Scientist: What is the target?

Colleague: A Leptospira toxin of the MqsR family, from a type II toxin-antitoxin system. Its binding site combines helix, strand and loop surfaces. The structures and outcomes we discuss are all computed, and none is measured.

Scientist: The target sequence is MAPTYSLEKIKKLIRENKCGMTVSATKDAFEYFTLNQDEAIEEVLDLKKENFKKTMPSKQVVGLFQDVYKKSISGKDAYIKLQISKKGDAVIISFHDYT

The starting binder, a nanobody, is QVQLQESGGGSVQAGGSLKLSCAASGRTSSINGMGWFRQAPGQDREFVATINRGGSTYYADSVKGRFTISRDNAKNTGYLQMNSLKPEDTAVYYCAAGDIDDLLWERLYDYWGQGTQVTVSS

Modelled complex:
């Protein structure tokens, strides 16, 4: 199954500085992977199509979808959930361990 | 459509306190994250605090320990208690709300108030 959002569009938005992270994604990236926000964003820029796992509906916004990626970081698998907001910005919704 | 209205701004002496309120009206079921931002003259708008629907909070380092964000979901109202105010806290304070639960970045907020002036004199 293909992701809801083009990974290349996500990366373009990040390079244009049109991106952000949720509070919980920011906290989890530090707690699970010892990454600050800039480092977590760099890990998203390094994602490949093969890292894509599934699309999920948003629990908070009907009709909005989120794409889940799995990536190994420092020997641990990361659960990275991405979305494009209604304003057209890339959003890192989740960045926690995949266990 | 959601409208946000700030109140509680004003002038205080350094070391004083103010409590800001942000009343939401309209289709408030689309509000998940609430936050406060501020803008001093000649500066970019900066993040102050955010609170998710479940009550988890995050603060800018410059206000940590002095400011407390809270919300009353039944009243669709957010609050910012500002203690130990300093002249550098002088700014227009904006309430913001969005459909994503945890928001640090201002571009991700969908709804904004018109702002309320806070002036802290030495």
């Amino acid at each position: 199954m293909a992701p809801t959002y083009s990974l290349e569009k996500i990366k373009k938005l990040i390079r244009e500085n049109k991106c952000g992270m949720t509070v919980s994604a920011t906290k989890d990236a530090f707690e699970y992977f010892t990454l600050n926000q800039d480092e977590a964003i760099e890990e998203v820029l390094d994602l490949k199509k093969e890292n894509f796992k599934k699309t999920m509906p948003s629990k908070q916004v009907v009709g909005l979808f989120q794409d889940v990626y799995k990536k190994s970081i420092s020997g641990k698998d990361a659960y990275i959930k991405l979305q494009i907001s209604k304003k057209g910005d890339a959003v890192i919704i989740s960045f926690h361990d995949y266990t | 459509q959601v409208q946000l209205q700030e109140s509680g701004g004003g002038s205080v002496q350094a070391g004083g306190s103010l409590k800001l309120s942000c009343a939401a009206s309209g289709r408030t079921s689309s509000i998940n994250g609430m936050g406060w931002f501020r803008q001093a003259p000649g500066q970019d708008r900066e993040f102050v605090a955010t609170i998710n629907r479940g009550g988890s909070t995050y603060y800018a380092d410059s206000v940590k320990g002095r400011f407390t964000i809270s919300r009353d979901n039944a009243k669709n109202t957010g609050y910012l208690q500002m203690n130990s105010l300093k002249p550098e806290d002088t700014a227009v304070y904006y309430c913001a709300a969005g459909d994503i639960d945890d928001l640090l970045w201002e571009r991700l907020y969908d709804y904004w108030g018109q702002g309320t002036q806070v002036t802290v004199s030495s």

Numbering runs sequentially along each chain, with no antibody scheme. How do they meet?

Colleague: Mostly through the binder's CDR3 loop. Its D99 forms a salt bridge with target K86, D101 hydrogen-bonds to Q60, D102 to S24, and R107 pairs with D89. Binder I100 and L108 rest against target V91, while W105 covers K18 to G20. From CDR2, Y58 reaches target V23. Each trial mutates the template, meaning the best design so far.

Scientist: What's the verdict on G98->A with I100->L in the binder's CDR3?

Colleague: Favourable: predicted binding improves, and this becomes the template. L100 keeps isoleucine's hydrophobic contact with target V91, and position 98 has no lasting contact either way. Binder D102 even loses its hydrogen bonds to S24, so the contacts don't explain the gain.

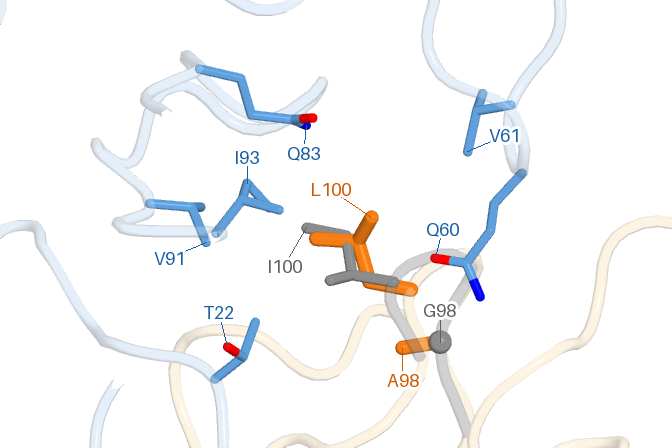
I100->L and G98->A with target Q60, Q83 and V91, showing old side chains in gray, new ones in orange and target residues in blue. In every panel, a dashed line is a polar contact in that particular model; some don't hold up in repeat predictions, and the text doesn't count them.

Scientist: Is the binder worse than the template after D101->E, E106->L and L108->S?

Colleague: Yes, it is predicted to bind far worse, with no reliable placement on the target. In the template, D101 bonds to target Q60, E106 makes no regular contact, and L108 lies across G20, D89 and V91. Small, polar serine may leave that patch uncovered, though any of the mutations could be responsible.

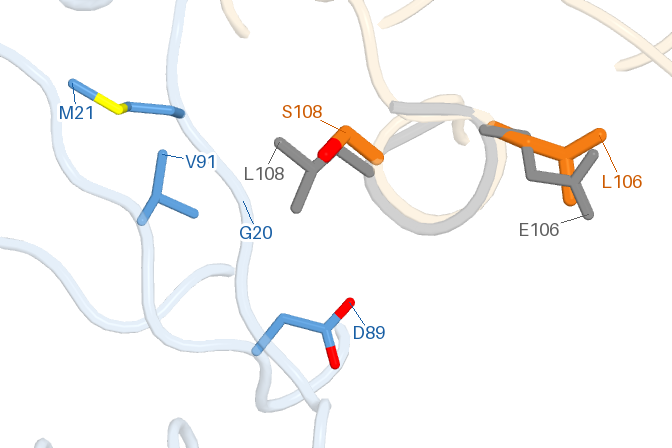
L108->S and E106->L with target G20, M21, D89 and V91.

Scientist: Tighter or looser binding after D99->G, D101->T and Y109->K?

Colleague: Much looser, by prediction, and the docking becomes uncertain. The template's D99 touches target V61, D101 bonds to Q60, and Y109 makes a backbone hydrogen bond with K87. Glycine might loosen the loop, and lysine brings positive charge near a target lysine, but these effects can't be separated.

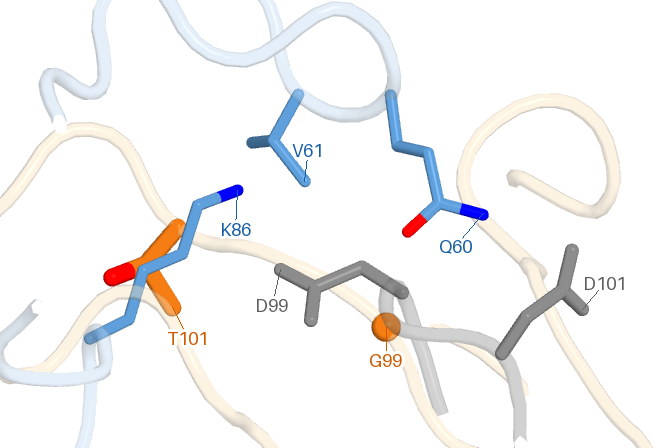
D101->T and D99->G, overlaid on the template's pose, with target Q60, V61 and K86.

Scientist: Will the target be bound less tightly after Y58->E and R107->M?

Colleague: Yes, far less tightly in the model, which finds no convincing arrangement. Binder Y58 had rested against target V23 and K27, while R107 touched K18, bonded to K87 and paired with D89. Methionine cannot make that salt bridge and glutamate lacks tyrosine's broad ring, so either loss could matter.

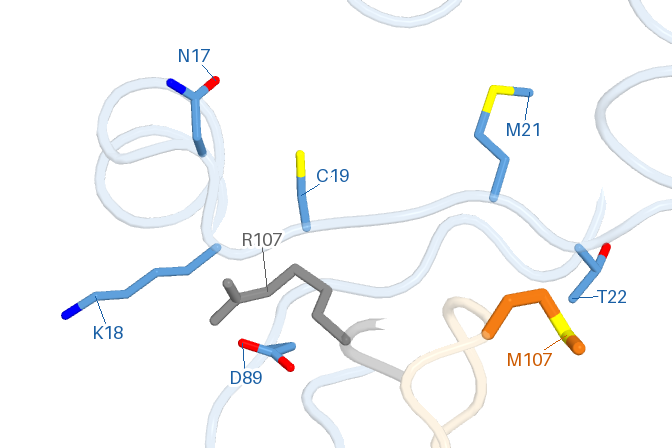
R107->M, overlaid on the template's pose, with target K18, C19 and D89.

Scientist: Would you tag the variant with D101->H, L104->M and W105->V as better, worse or a tie?

Colleague: Better, by a large predicted margin, so all three carry forward. H101 retains a hydrogen bond to target Q60, and the longer M104 reaches T26 as well as V23. V105 only skims C19 to M21, giving up tryptophan's contacts with Q37 and I41. Elsewhere, binder N32 bonds to the backbone of Q60, and D102 to that of S24. Shedding bulk may let the loop settle, though no single mutation can take the credit.

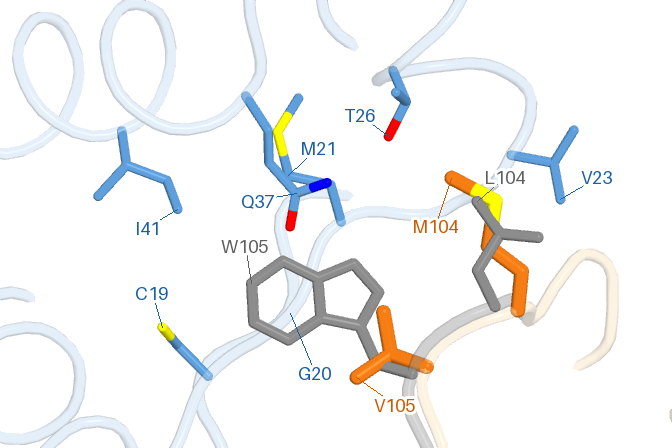
W105->V and L104->M with target C19, G20, V23, T26, Q37 and I41.

Scientist: What's the verdict on N32->T in CDR1, with H101->T and Y109->D?

Colleague: Unfavourable, with much weaker predicted binding and no dependable pose. Binder N32 and H101 both hydrogen-bonded to target Q60, and Y109's backbone to K87. Short, branched threonines may struggle to reach Q60, and aspartate removes an aromatic ring that could support the loop.

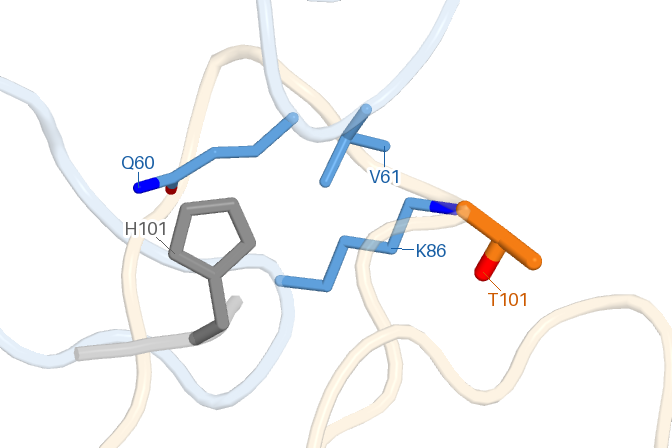
H101->T, overlaid on the template's pose, with target Q60, V61 and K86.

Scientist: Does the binder fall behind the template after V105->Y and L108->S?

Colleague: Yes, it is expected to bind far worse, and its position is unresolved. Tyrosine adds bulk where V105 grazed target C19 to M21, while serine strips away the leucine covering G20, D89 and V91. L108->S has now appeared in two large setbacks, which is suggestive, though it never came alone.

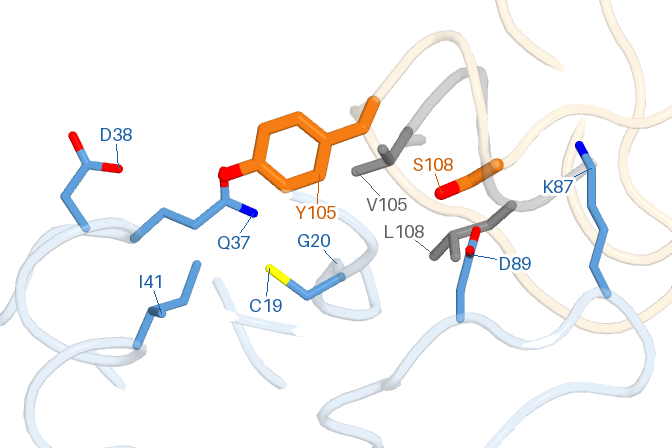
V105->Y and L108->S with target C19, G20, Q37 and D89.

Scientist: Tighter or looser after D99->L, H101->D and E106->A?

Colleague: Tighter, in the prediction, giving a new template. Binder D99 had only brushed the target, whereas L99 nestles against V61 and K86, plausibly using lysine's hydrocarbon stem. D101 restores a backbone hydrogen bond to Q60, and position 106 still has no stable contact. The gain comes despite N32 and D102 losing their bonds to the target backbone.

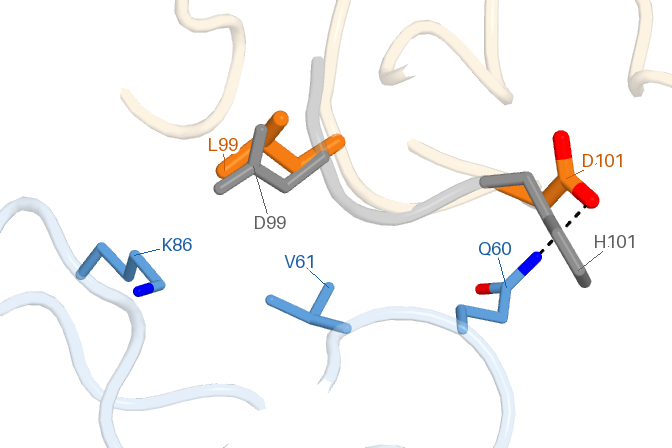
H101->D and D99->L with target Q60, V61 and K86.

Scientist: Will the target be held less tightly after L99->Y and L108->P?

Colleague: Yes, much less tightly as modelled, with no trustworthy complex. Tyrosine may be too large for L99's place beside target V61 and K86. Proline restricts the backbone and probably can't reproduce L108's coverage of G20, D89 and V91.

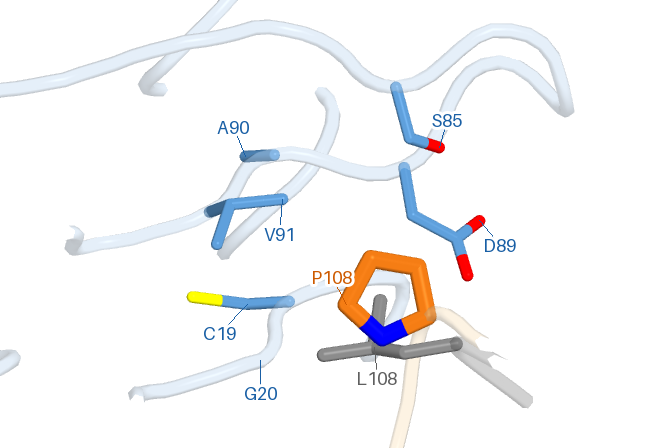
L108->P with target G20, D89 and V91.

Scientist: Better, worse or a tie for D101->E with Y109->F?

Colleague: Better in predicted binding, and both join the template. E101 keeps the contact and backbone bond with target Q60, though aspartate's other hydrogen bond goes. F109 keeps the backbone bond to K87, which needs no hydroxyl. Binder L100 now reaches Q83, and D102 regains T22 and the S24 backbone, suggesting the loop sits more snugly. So D101->E, part of an earlier setback, is acceptable in this setting.

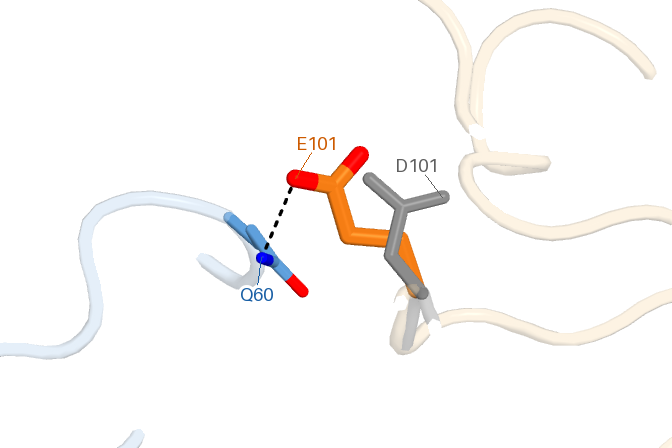
D101->E with target Q60.

Scientist: What's the verdict on L100->P with D110->Y?

Colleague: Unfavourable: computed binding is far weaker, and no pose is convincing. L100 lay against target Q83 and V91, while D110 only grazed K87. Proline could shorten that reach and distort the loop, although tyrosine also removes a negative charge near the lysine.

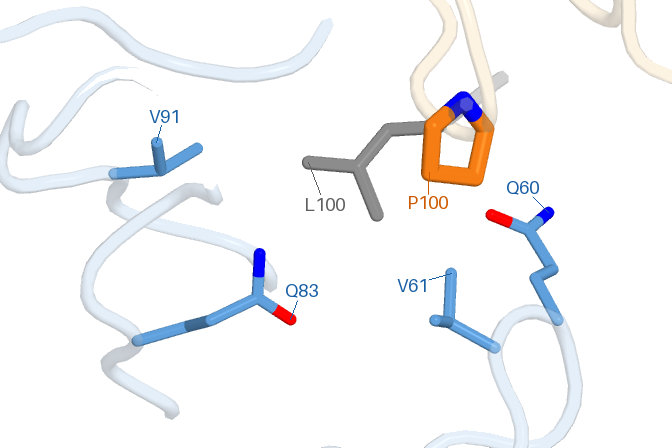
L100->P with target Q60, V61, Q83 and V91.

Scientist: Is it a worse binder than the template after L100->E and D110->N?

Colleague: Yes, far worse by prediction. E100 hydrogen-bonds to target Q83 and touches V61, but leaves V91. N110 skims K87 just as aspartate did. Binder L99 also loses K86, and D102 its bond to the S24 backbone. A new hydrogen bond seems poor compensation for putting charge on a hydrophobic patch.

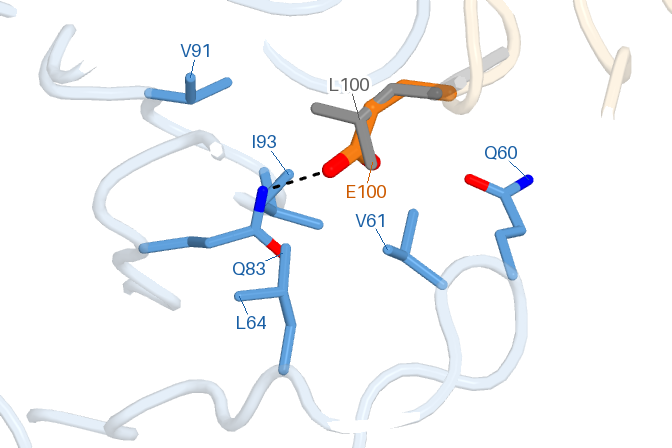
L100->E with target V61, Q83, V91 and I93.

Scientist: Tighter or looser after L100->W, D102->L and M104->V?

Colleague: Far looser in the model, with no settled placement. The template's D102 touches target T22 and bonds to V23 and S24, and leucine's side chain cannot hydrogen-bond. Tryptophan may crowd Q83 and V91, while valine may fall short of M104's reach to T26.

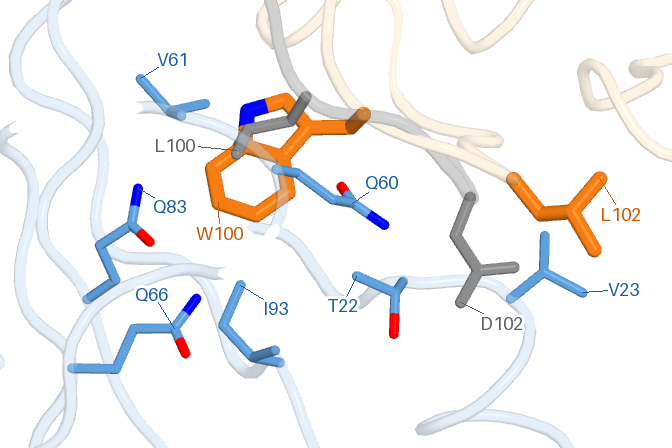
L100->W and D102->L with target T22, V23, Q60 and Q83.

Scientist: Will the target be bound less tightly after L99->R and D102->P?

Colleague: Yes, predicted binding drops sharply and the pose is in doubt. Arginine puts positive charge where L99 touched target K86. Proline lacks both aspartate's carboxylate and a backbone NH, so it probably disrupts the bonding to V23 and S24.

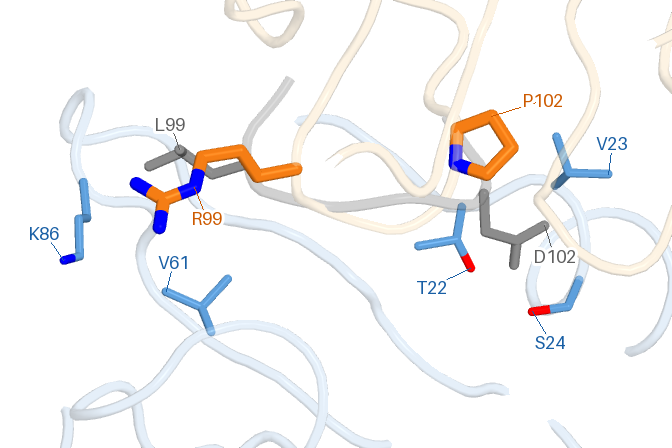
D102->P and L99->R with target T22, V23, S24 and K86.

Scientist: How would you tag Y58->N with L100->F: better, worse or a tie?

Colleague: Worse, by a wide predicted margin, with no credible docking. Asparagine offers less surface than Y58 presented to target V23 and K27. Phenylalanine is hydrophobic like L100, but its rigid ring may fit poorly beside Q83 and V91. Either could account for the result.

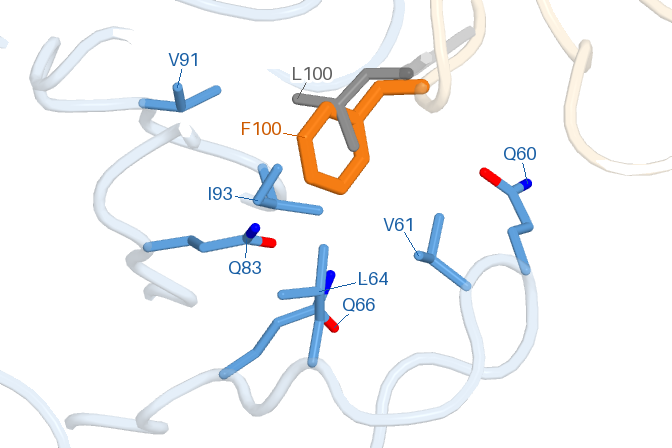
L100->F with target V61, Q83, V91 and I93.

Scientist: What's the verdict on Y58->L, L99->M and E101->D?

Colleague: Unfavourable, with weaker predicted binding. L58 keeps target V23 but loses K27, and M99 meets K86 as leucine did. D101 retains the backbone bond to Q60 without glutamate's close packing, and binder L100 loses Q83. These small losses of contact plausibly add up.

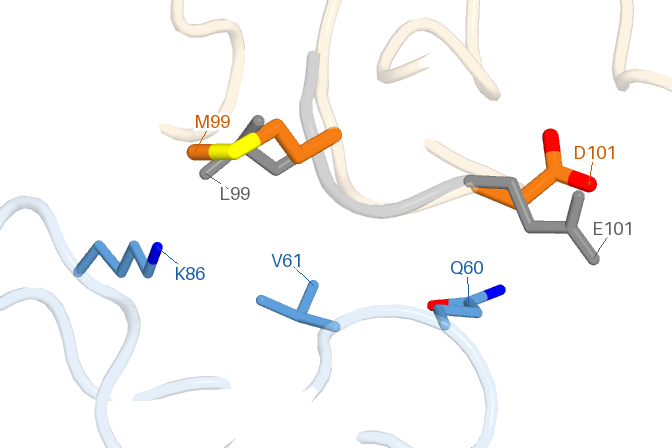
L99->M and E101->D with target Q60, V61 and K86.

Scientist: Is the binder worse than the template after L103->H and V105->L?

Colleague: Yes, it is predicted to bind far worse, with no clear pose. L103 only brushed target T22 and V23, and V105 only C19 to M21. Such light contacts don't explain the drop, though the mutations might alter the loop's shape.

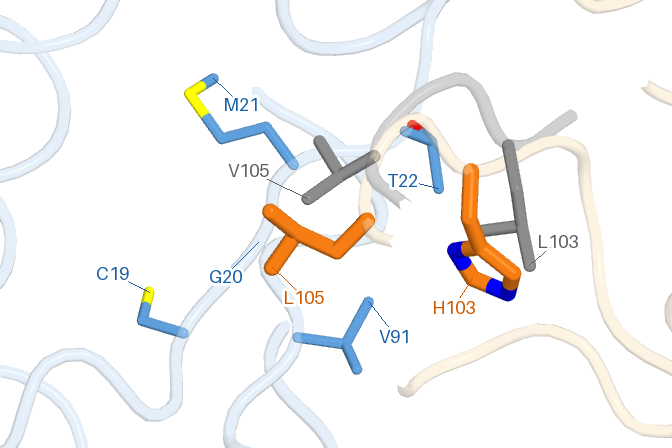
V105->L and L103->H with target C19, G20, M21 and T22.

Scientist: Which design comes out best overall?

Colleague: The template formed by adding D101->E and Y109->F, which also carries G98->A, D99->L, I100->L, L104->M, W105->V and E106->A. It is predicted to bind far better than the start, with a confidently modelled interface.

Its sequence is QVQLQESGGGSVQAGGSLKLSCAASGRTSSINGMGWFRQAPGQDREFVATINRGGSTYYADSVKGRFTISRDNAKNTGYLQMNSLKPEDTAVYYCAAALLEDLMVARLFDYWGQGTQVTVSS

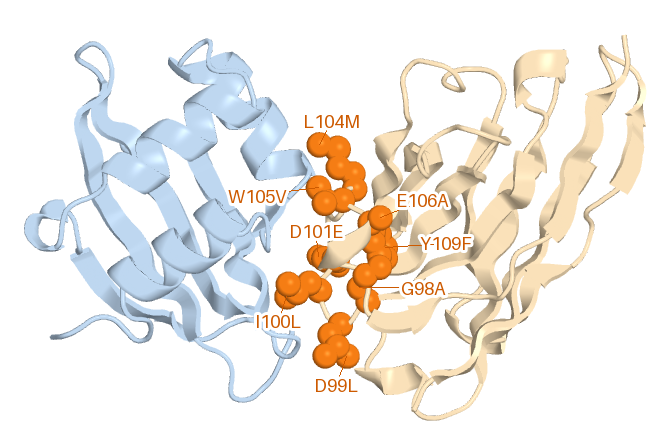
The whole final complex, with the target in pale blue, the binder in pale orange and side chains that differ from the start as orange spheres.

Scientist: So what does this target want from a binder?

Colleague: The predictions favor a CDR3 with medium-sized hydrophobic side chains: binder L99 against target K86, L100 against Q83 and V91, M104 against V23 and T26, and L108 across G20, D89 and V91. Polar anchors sit among them, with E101 at Q60, D102 bonding to V23 and S24, and R107 pairing with D89. The backbones of R107 and F109 hold K87. Aromatic rings suit positions 58 and 109, with Y58 covering V23 and K27, and a compact valine suits 105.

Since the mutations came in groups, the warnings are inferences. The predictions argue against proline at 100, 102 or 108, large rings at 99 or 100, charge at 100, threonine at 101, serine at 108, and removing the charged side chains of D102 or R107.